The target was the phage tail assembly chaperone protein TAC, and the binder was a 64-residue, three-helix minibinder. Every verdict on binding given here came from a computed estimate of the interface, and the structures were modelled too; nothing was measured.

Target sequence: MQILKISIPELDKKPFQVPTSNKNVKEMYRYQLAVATLTNNITDENYAEQSLKLMDTSFDYLKDVLKLTDKQIKIIDEEMDLDGMQKIINKVSARLMGMSEEEADSLDSEETEAGE

Starting design: SRRAAISVIRRARREADGVPPGDRPRFIETAQREFRASGDDSPAMVFIFKPLINLLKLTFKALQ

In the model, the starting design laid its first and third helices against the target, while helix 2 stayed mostly clear of it. On helix 1, binder Arg2 formed a salt bridge with target Asp44, Ile6 and Ile9 covered the stretch from target Thr39 to Asp44, and Arg10 hydrogen-bonded to the target backbone at Asn40 and Ile42. Helix 3 supplied most of the greasy surface. Phe47 sat against target Met55 and Leu82, Leu55 against target Gln32, Val35 and Ala36, and Leu58 among target Ala94, Met97, Met99 and Leu107. Each mutant below changed the best design so far, and its mutations were kept only if it replaced that design.

The first mutant was p.Arg24Gln + p.Leu55His. It was predicted to bind more tightly than the starting design and became the best design so far. Position 24, on helix 2, had no steady target contact before or after. On helix 3, Leu55 had packed against target Gln32, Val35 and Ala36; His55 gave up Ala36 but added a hydrogen bond to Gln32. That polar contact may have helped, though the two mutations were not tested apart.

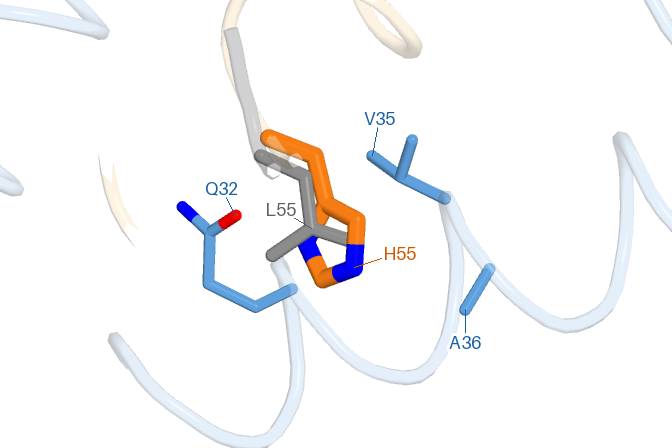
Binder p.Leu55His, with the old side chain in gray, the new one in orange and target Gln32, Val35 and Ala36 in blue. Here and below, any dashes link polar atoms that lie close in one sampled model; only those that persist from model to model count as bonds in the text.

Next came p.Arg2Ala + p.Arg13Met + p.Leu52Tyr, which was predicted to be strongly harmful and was dropped. In the best design so far, Arg2 paired with target Asp44 and hydrogen-bonded to target Tyr47, Arg13 lay against target Ala36 and Asn40, and Leu52 covered target Thr39. The model could not place the mutant reliably, so its new contacts could not be read, and the harm could not be assigned to any one of the three positions.

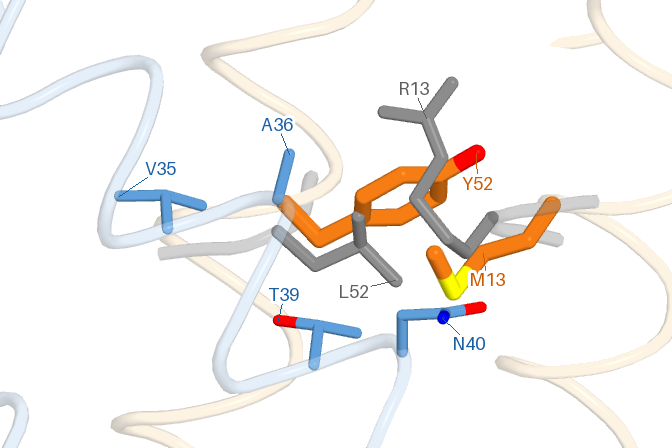
Binder p.Arg13Met and p.Leu52Tyr near target Val35, Ala36, Thr39 and Asn40.

In p.Arg2Gln + p.Asn54Thr + p.His55Leu, the modelled interaction got weaker, and the mutant was not kept. Gln2 still reached target Tyr47 but, being uncharged, lost the salt bridge with target Asp44. Thr54 kept its contact with target Asn90 and lost the hydrogen bond to Gln86. Leu55 recovered Ala36 at the expense of the hydrogen bond to Gln32. Each swap gave something up, and the contacts did not show which one mattered most.

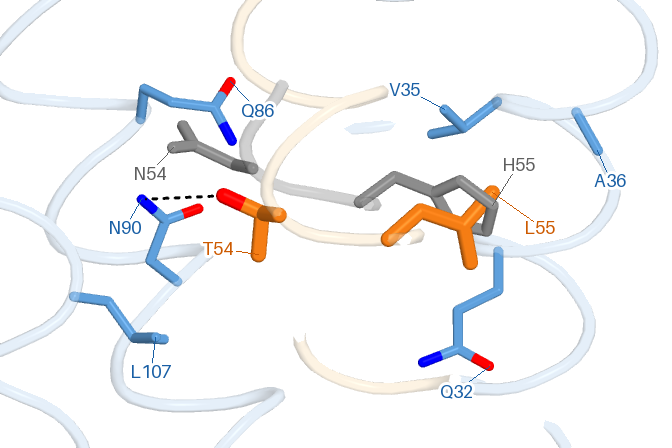
Binder p.His55Leu and p.Asn54Thr beside target Gln32, Val35, Ala36, Gln86, Asn90 and Leu107.

The mutant p.Ile9Thr + p.Ala44Tyr + p.Leu58Phe was predicted to bind far more weakly, so the best design so far stood. Thr9, on helix 1, kept target Thr39 but lost Ile42. Tyr44 reached target Ser51 as well as Tyr47, and Phe58 held all of Leu58's neighbors and added Ser93. Most contacts were therefore kept or extended, and they did not explain so large a loss. Crowding from the two bulkier side chains is one possibility.

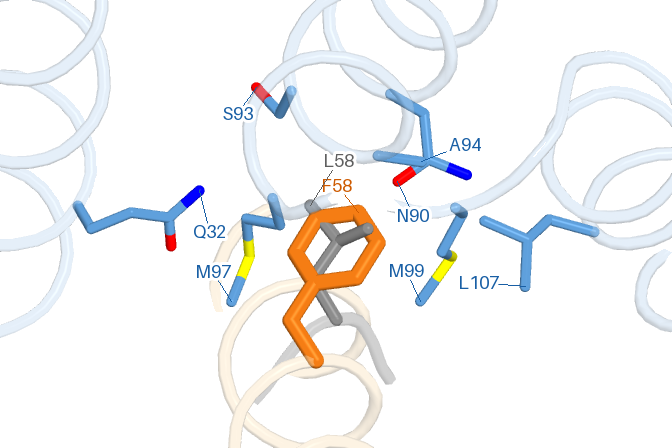
Binder p.Leu58Phe among target Gln32, Asn90, Ser93, Ala94, Met97, Met99 and Leu107.

With p.Ile48Pro + p.Leu52Ala + p.Ala62Ser, all on helix 3, the prediction was again strongly harmful, and nothing was carried forward. Ile48 had packed against target Ile42, Tyr47 and Ser51, and Leu52 against Thr39, while Ala62 had only grazed Met97 and Met99. No dependable placement emerged for the mutant. Proline cannot make the usual backbone hydrogen bond within a helix, which may have contributed, but the smaller Ala52 arrived at the same time.

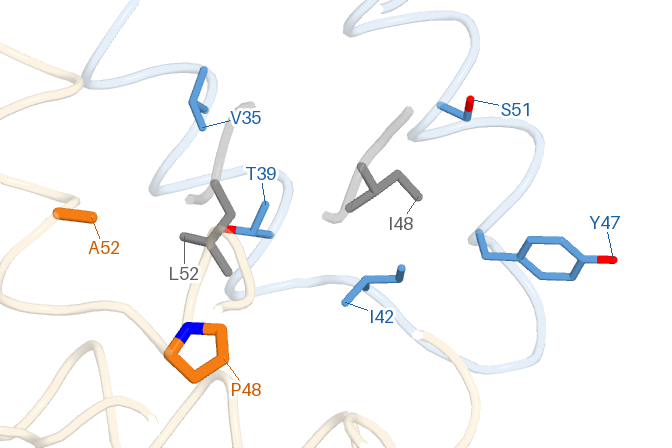
Binder p.Ile48Pro and p.Leu52Ala, laid onto the earlier design's pose, near target Val35, Thr39, Ile42, Tyr47 and Ser51.

The mutant p.Arg10Gly + p.His55Ser + p.Leu58Gln was expected to bind much more weakly, and it was set aside. Gly10 had no side chain with which to hold the target backbone at Asn40 and Ile42. Ser55 kept the hydrogen bond to target Gln32 but not the packing around it. Gln58 hydrogen-bonded to target Gln32 and the Asn90 backbone, yet lost Met99 and Leu107. A polar side chain probably suited that greasy patch poorly, although the other two changes also removed contacts.

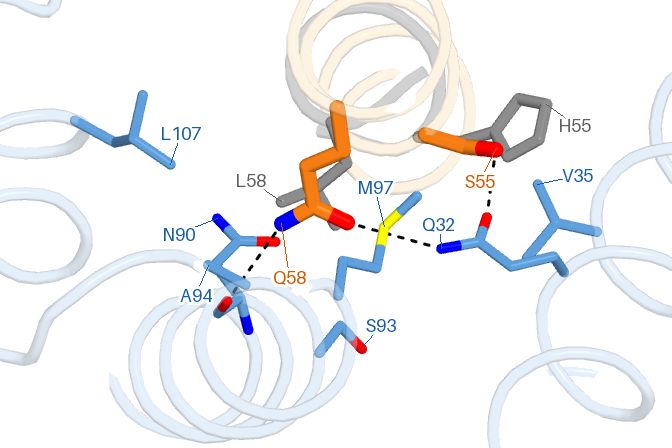
Binder p.Leu58Gln and p.His55Ser with target Gln32, Val35, Asn90, Ser93, Ala94, Met97 and Leu107.

Then p.Met45Ile + p.Pro51Ala + p.His55Leu was predicted to be greatly helpful, and it became the best design so far. All three positions were on helix 3. Ile45 kept Met45's packing against target Tyr47. Ala51 still touched target Val35 but no longer Leu54 or Gln86, and Leu55 regained Ala36 while losing its hydrogen bond to Gln32. Nearby, Phe47 picked up target Met85 and Gln86. The contact changes were mixed and did not account for the size of the gain. Replacing a proline within a helix may have played a part.

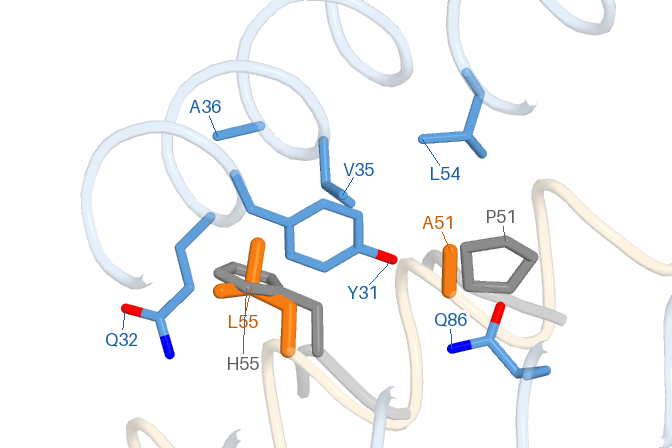
Binder p.Pro51Ala and p.His55Leu with target Tyr31, Gln32, Val35, Ala36, Leu54 and Gln86.

For p.Ala44His + p.Phe47Tyr + p.Leu58Ile, the modelled interaction became far weaker, and the design was left unchanged. Tyr47 kept all of Phe47's packing, against target Leu54, Met55, Leu82, Met85 and Gln86, and added a hydrogen bond to target Ser58. His44, by contrast, lost Ala44's contact with target Tyr47, and Ile58 exchanged Met99 for Leu107. Nothing seen at position 47 explained the loss, so positions 44 and 58 were the likelier sources.

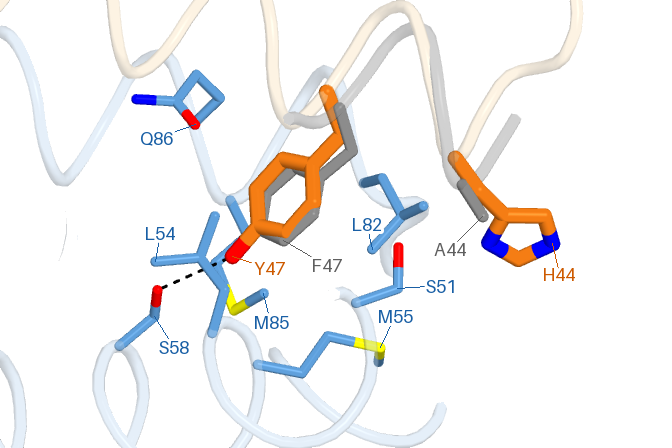
Binder p.Phe47Tyr and p.Ala44His near target Ser51, Leu54, Met55, Ser58, Leu82, Met85 and Gln86.

Another mutant, p.Arg14Lys + p.Phe47Tyr + p.Leu52Ala, was predicted to be strongly harmful and was not kept. Position 14 had scarcely met the target to begin with, and Tyr47 again held its packing and its hydrogen bond to Ser58. Ala52 was left with only faint contact with target Val35 and Thr39, where Leu52 had packed firmly on Thr39. The shorter side chain was a plausible weak point, though contacts also thinned at Arg13, Asn54 and Leu55.

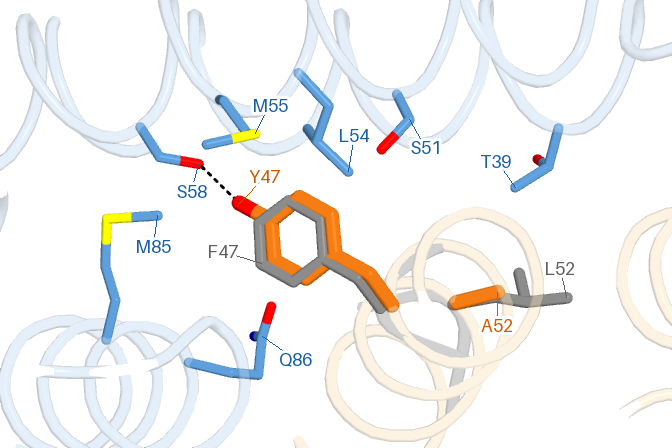
Binder p.Phe47Tyr and p.Leu52Ala near target Thr39, Ser51, Leu54, Met55, Ser58, Met85 and Gln86.

On helix 1, p.Arg10Met + p.Arg14Gln was predicted to be harmful, and the best design so far stayed in place. Met10 still packed on target Ile42 but lost Arg10's hydrogen bonds to the target backbone at Asn40 and Ile42, which a methionine side chain could not be expected to replace. Gln14 was as peripheral as Arg14 had been. Arg3 also lost a salt bridge with target Asp44, so the weakening may have had more than one source.

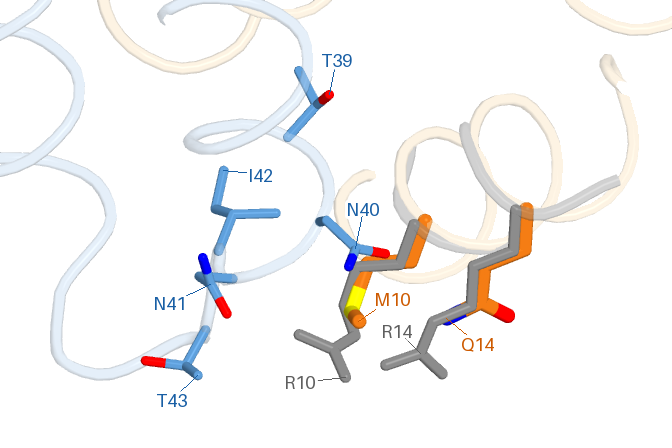
Binder p.Arg10Met and p.Arg14Gln beside target Thr39, Asn40, Asn41, Ile42 and Thr43.

The pair p.Ala51Ser + p.Lys61Tyr was predicted to be harmless, leaving binding about the same, and it was not adopted. Ser51 kept its packing on target Val35 and gained a hydrogen bond to Gln86. Tyr61, near the end of helix 3, rested on target Met99 just as Lys61 had. The additional polar contact brought no clear predicted benefit.

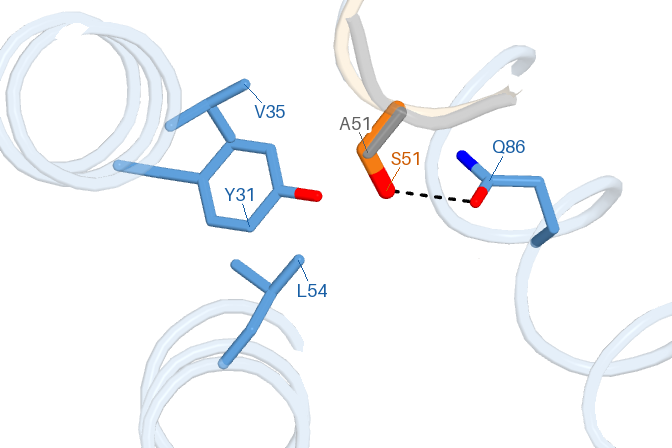
Binder p.Ala51Ser with target Tyr31, Val35, Leu54 and Gln86.

The mutant p.Phe47Tyr + p.Asn54Leu + p.Lys61Tyr was predicted to bind more tightly, and it took over as the best design so far. Tyr47 kept Phe47's packing and hydrogen-bonded to target Ser58 and the Leu54 backbone. Leu54 exchanged Asn54's hydrogen bond to target Asn90 for wider packing on Ile89, Asn90 and Ser93, and Tyr61 covered Met97 as well as Met99. Greater greasy contact may have helped, but the credit belonged to the set.

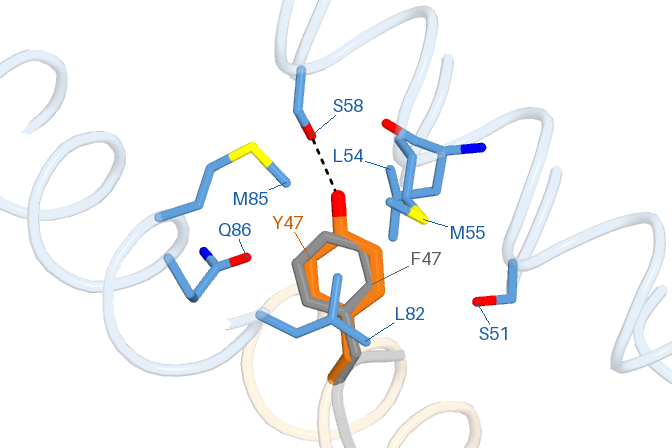
Binder p.Phe47Tyr beside target Ser51, Leu54, Met55, Ser58, Leu82, Met85 and Gln86.

With p.Arg2Gly + p.Ile48Val + p.Leu55Ile, no real change in binding was predicted, and the mutations were not carried forward. Gly2 lost the salt bridge with target Asp44 and the contacts with Tyr47, but Arg3 moved against Asp44 and Ile6 against Tyr47, which may have compensated. Val48 and Ile55 kept the same target neighbors as Ile48 and Leu55, in line with their similar greasy character.

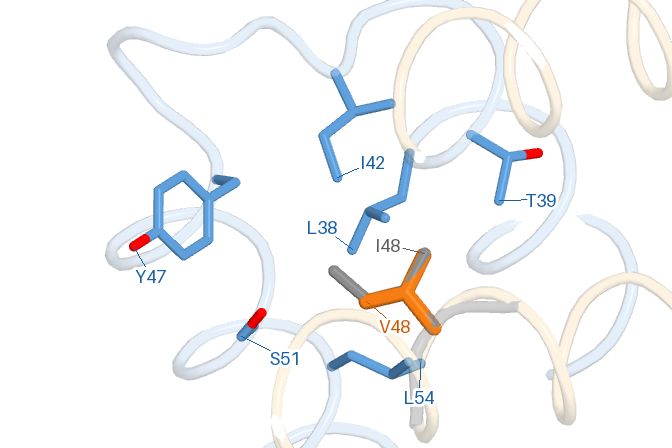
Binder p.Ile48Val near target Leu38, Thr39, Ile42, Tyr47, Ser51 and Leu54.

The mutant p.Tyr47Gly + p.Ile53Leu + p.Leu58Ala was predicted to be strongly harmful, and it was rejected. Gly47 kept only a trace of contact with target Leu54 and Gln86, in place of Tyr47's broad packing and two hydrogen bonds. Ala58 held on to Met97 but lost Gln32 and Ser93, while Leu53 gained packing on Glu111. Losing two large side chains probably left the surface poorly filled, though their shares could not be separated.

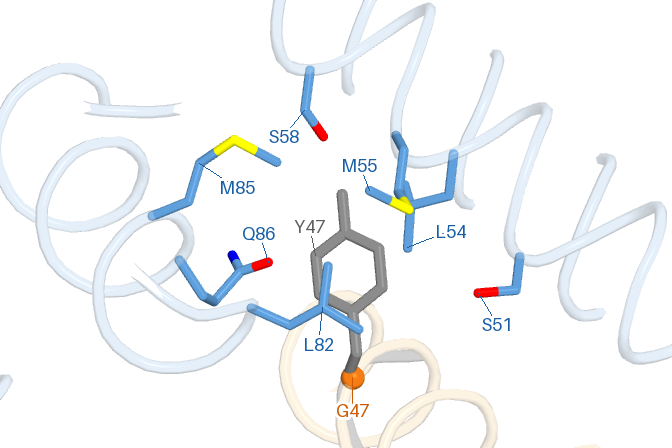
Binder p.Tyr47Gly near target Ser51, Leu54, Met55, Ser58, Leu82, Met85 and Gln86.

For p.Phe35Tyr + p.Ala51Leu + p.Leu52Trp, much weaker binding was predicted, and the best design so far was retained. Position 35, on helix 2, made no steady target contact either way. Leu51 moved from target Val35 to Leu54, Gln86 and Ile89, and Trp52 still packed on Thr39. Tyr47 lost its hydrogen bond to the Leu54 backbone. Added bulk on helix 3 may have disturbed the fit, but the contacts alone did not settle it.

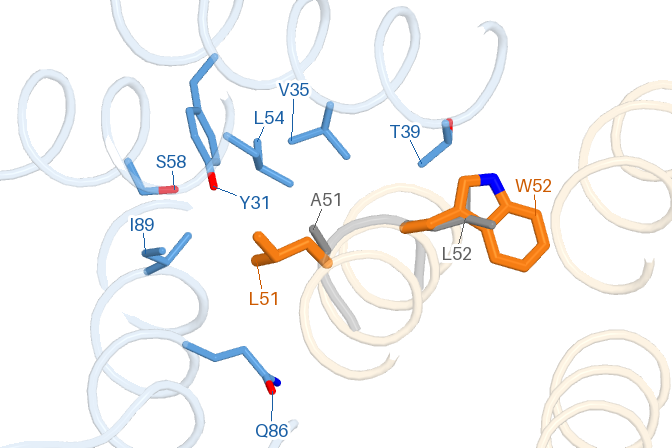
Binder p.Ala51Leu and p.Leu52Trp with target Tyr31, Val35, Thr39, Leu54, Ser58, Gln86 and Ile89.

In p.Arg10Lys + p.Leu52Tyr + p.Leu54Ala, the modelled interaction got weaker, and the mutant was not kept. Lys10 retained the hydrogen bond to the target backbone at Ile42 but not the one at Asn40. Tyr52 still met Thr39, whereas Ala54 only brushed target Gln86 and Asn90, losing Leu54's packing on Ile89 and Ser93. The smaller side chain at 54 may have contributed, alongside the other two changes.

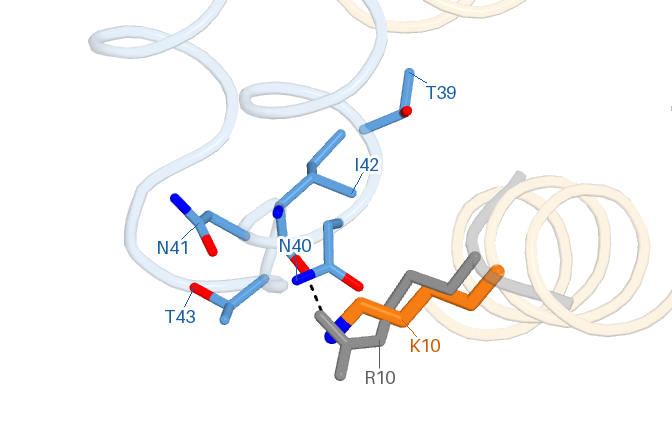
Binder p.Arg10Lys near target Thr39, Asn40, Asn41, Ile42 and Thr43.

The best design overall was therefore p.Phe47Tyr + p.Asn54Leu + p.Lys61Tyr, built on the earlier Gln24, Ile45, Ala51 and restored Leu55. It was predicted to bind far more tightly than the starting design.

Best design: SRRAAISVIRRARREADGVPPGDQPRFIETAQREFRASGDDSPAIVYIFKALILLLKLTFYALQ

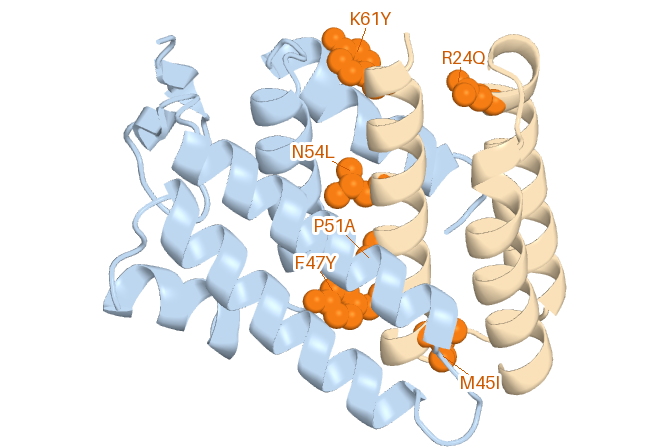
The whole complex, with the target in pale blue, the binder in pale orange and the side chains that differ from the start as orange spheres.

What this target appeared to want was a mostly greasy helix 3, supported by a polar, charged edge on helix 1. The predictions favored leucine at binder position 58, against target Gln32, Ser93 and Met97, and at position 52, over target Thr39. Every replacement at either position fell in a weaker mutant, though always with other mutations. Position 47 favored a large aromatic side chain: tyrosine was in the best design but also in two harmful mutants, so it could not rescue poor partners, and glycine came with a large loss. At 54, leucine was favored over the smaller alanine.

Arginine was favored at position 10, where it held the target backbone; glycine, methionine and lysine all came with weaker predictions. Arg2 paired well with target Asp44 but did not look indispensable. Small residues suited 51, and alanine suited 44, where tyrosine and histidine both appeared in strongly harmful mutants. Position 48 accepted isoleucine or valine, and 55 accepted leucine, isoleucine or, in one setting, histidine. The predictions advised against proline at 48, polar glutamine at 58 and extra bulk at 51 and 52, with the reservation that none of these was tested alone.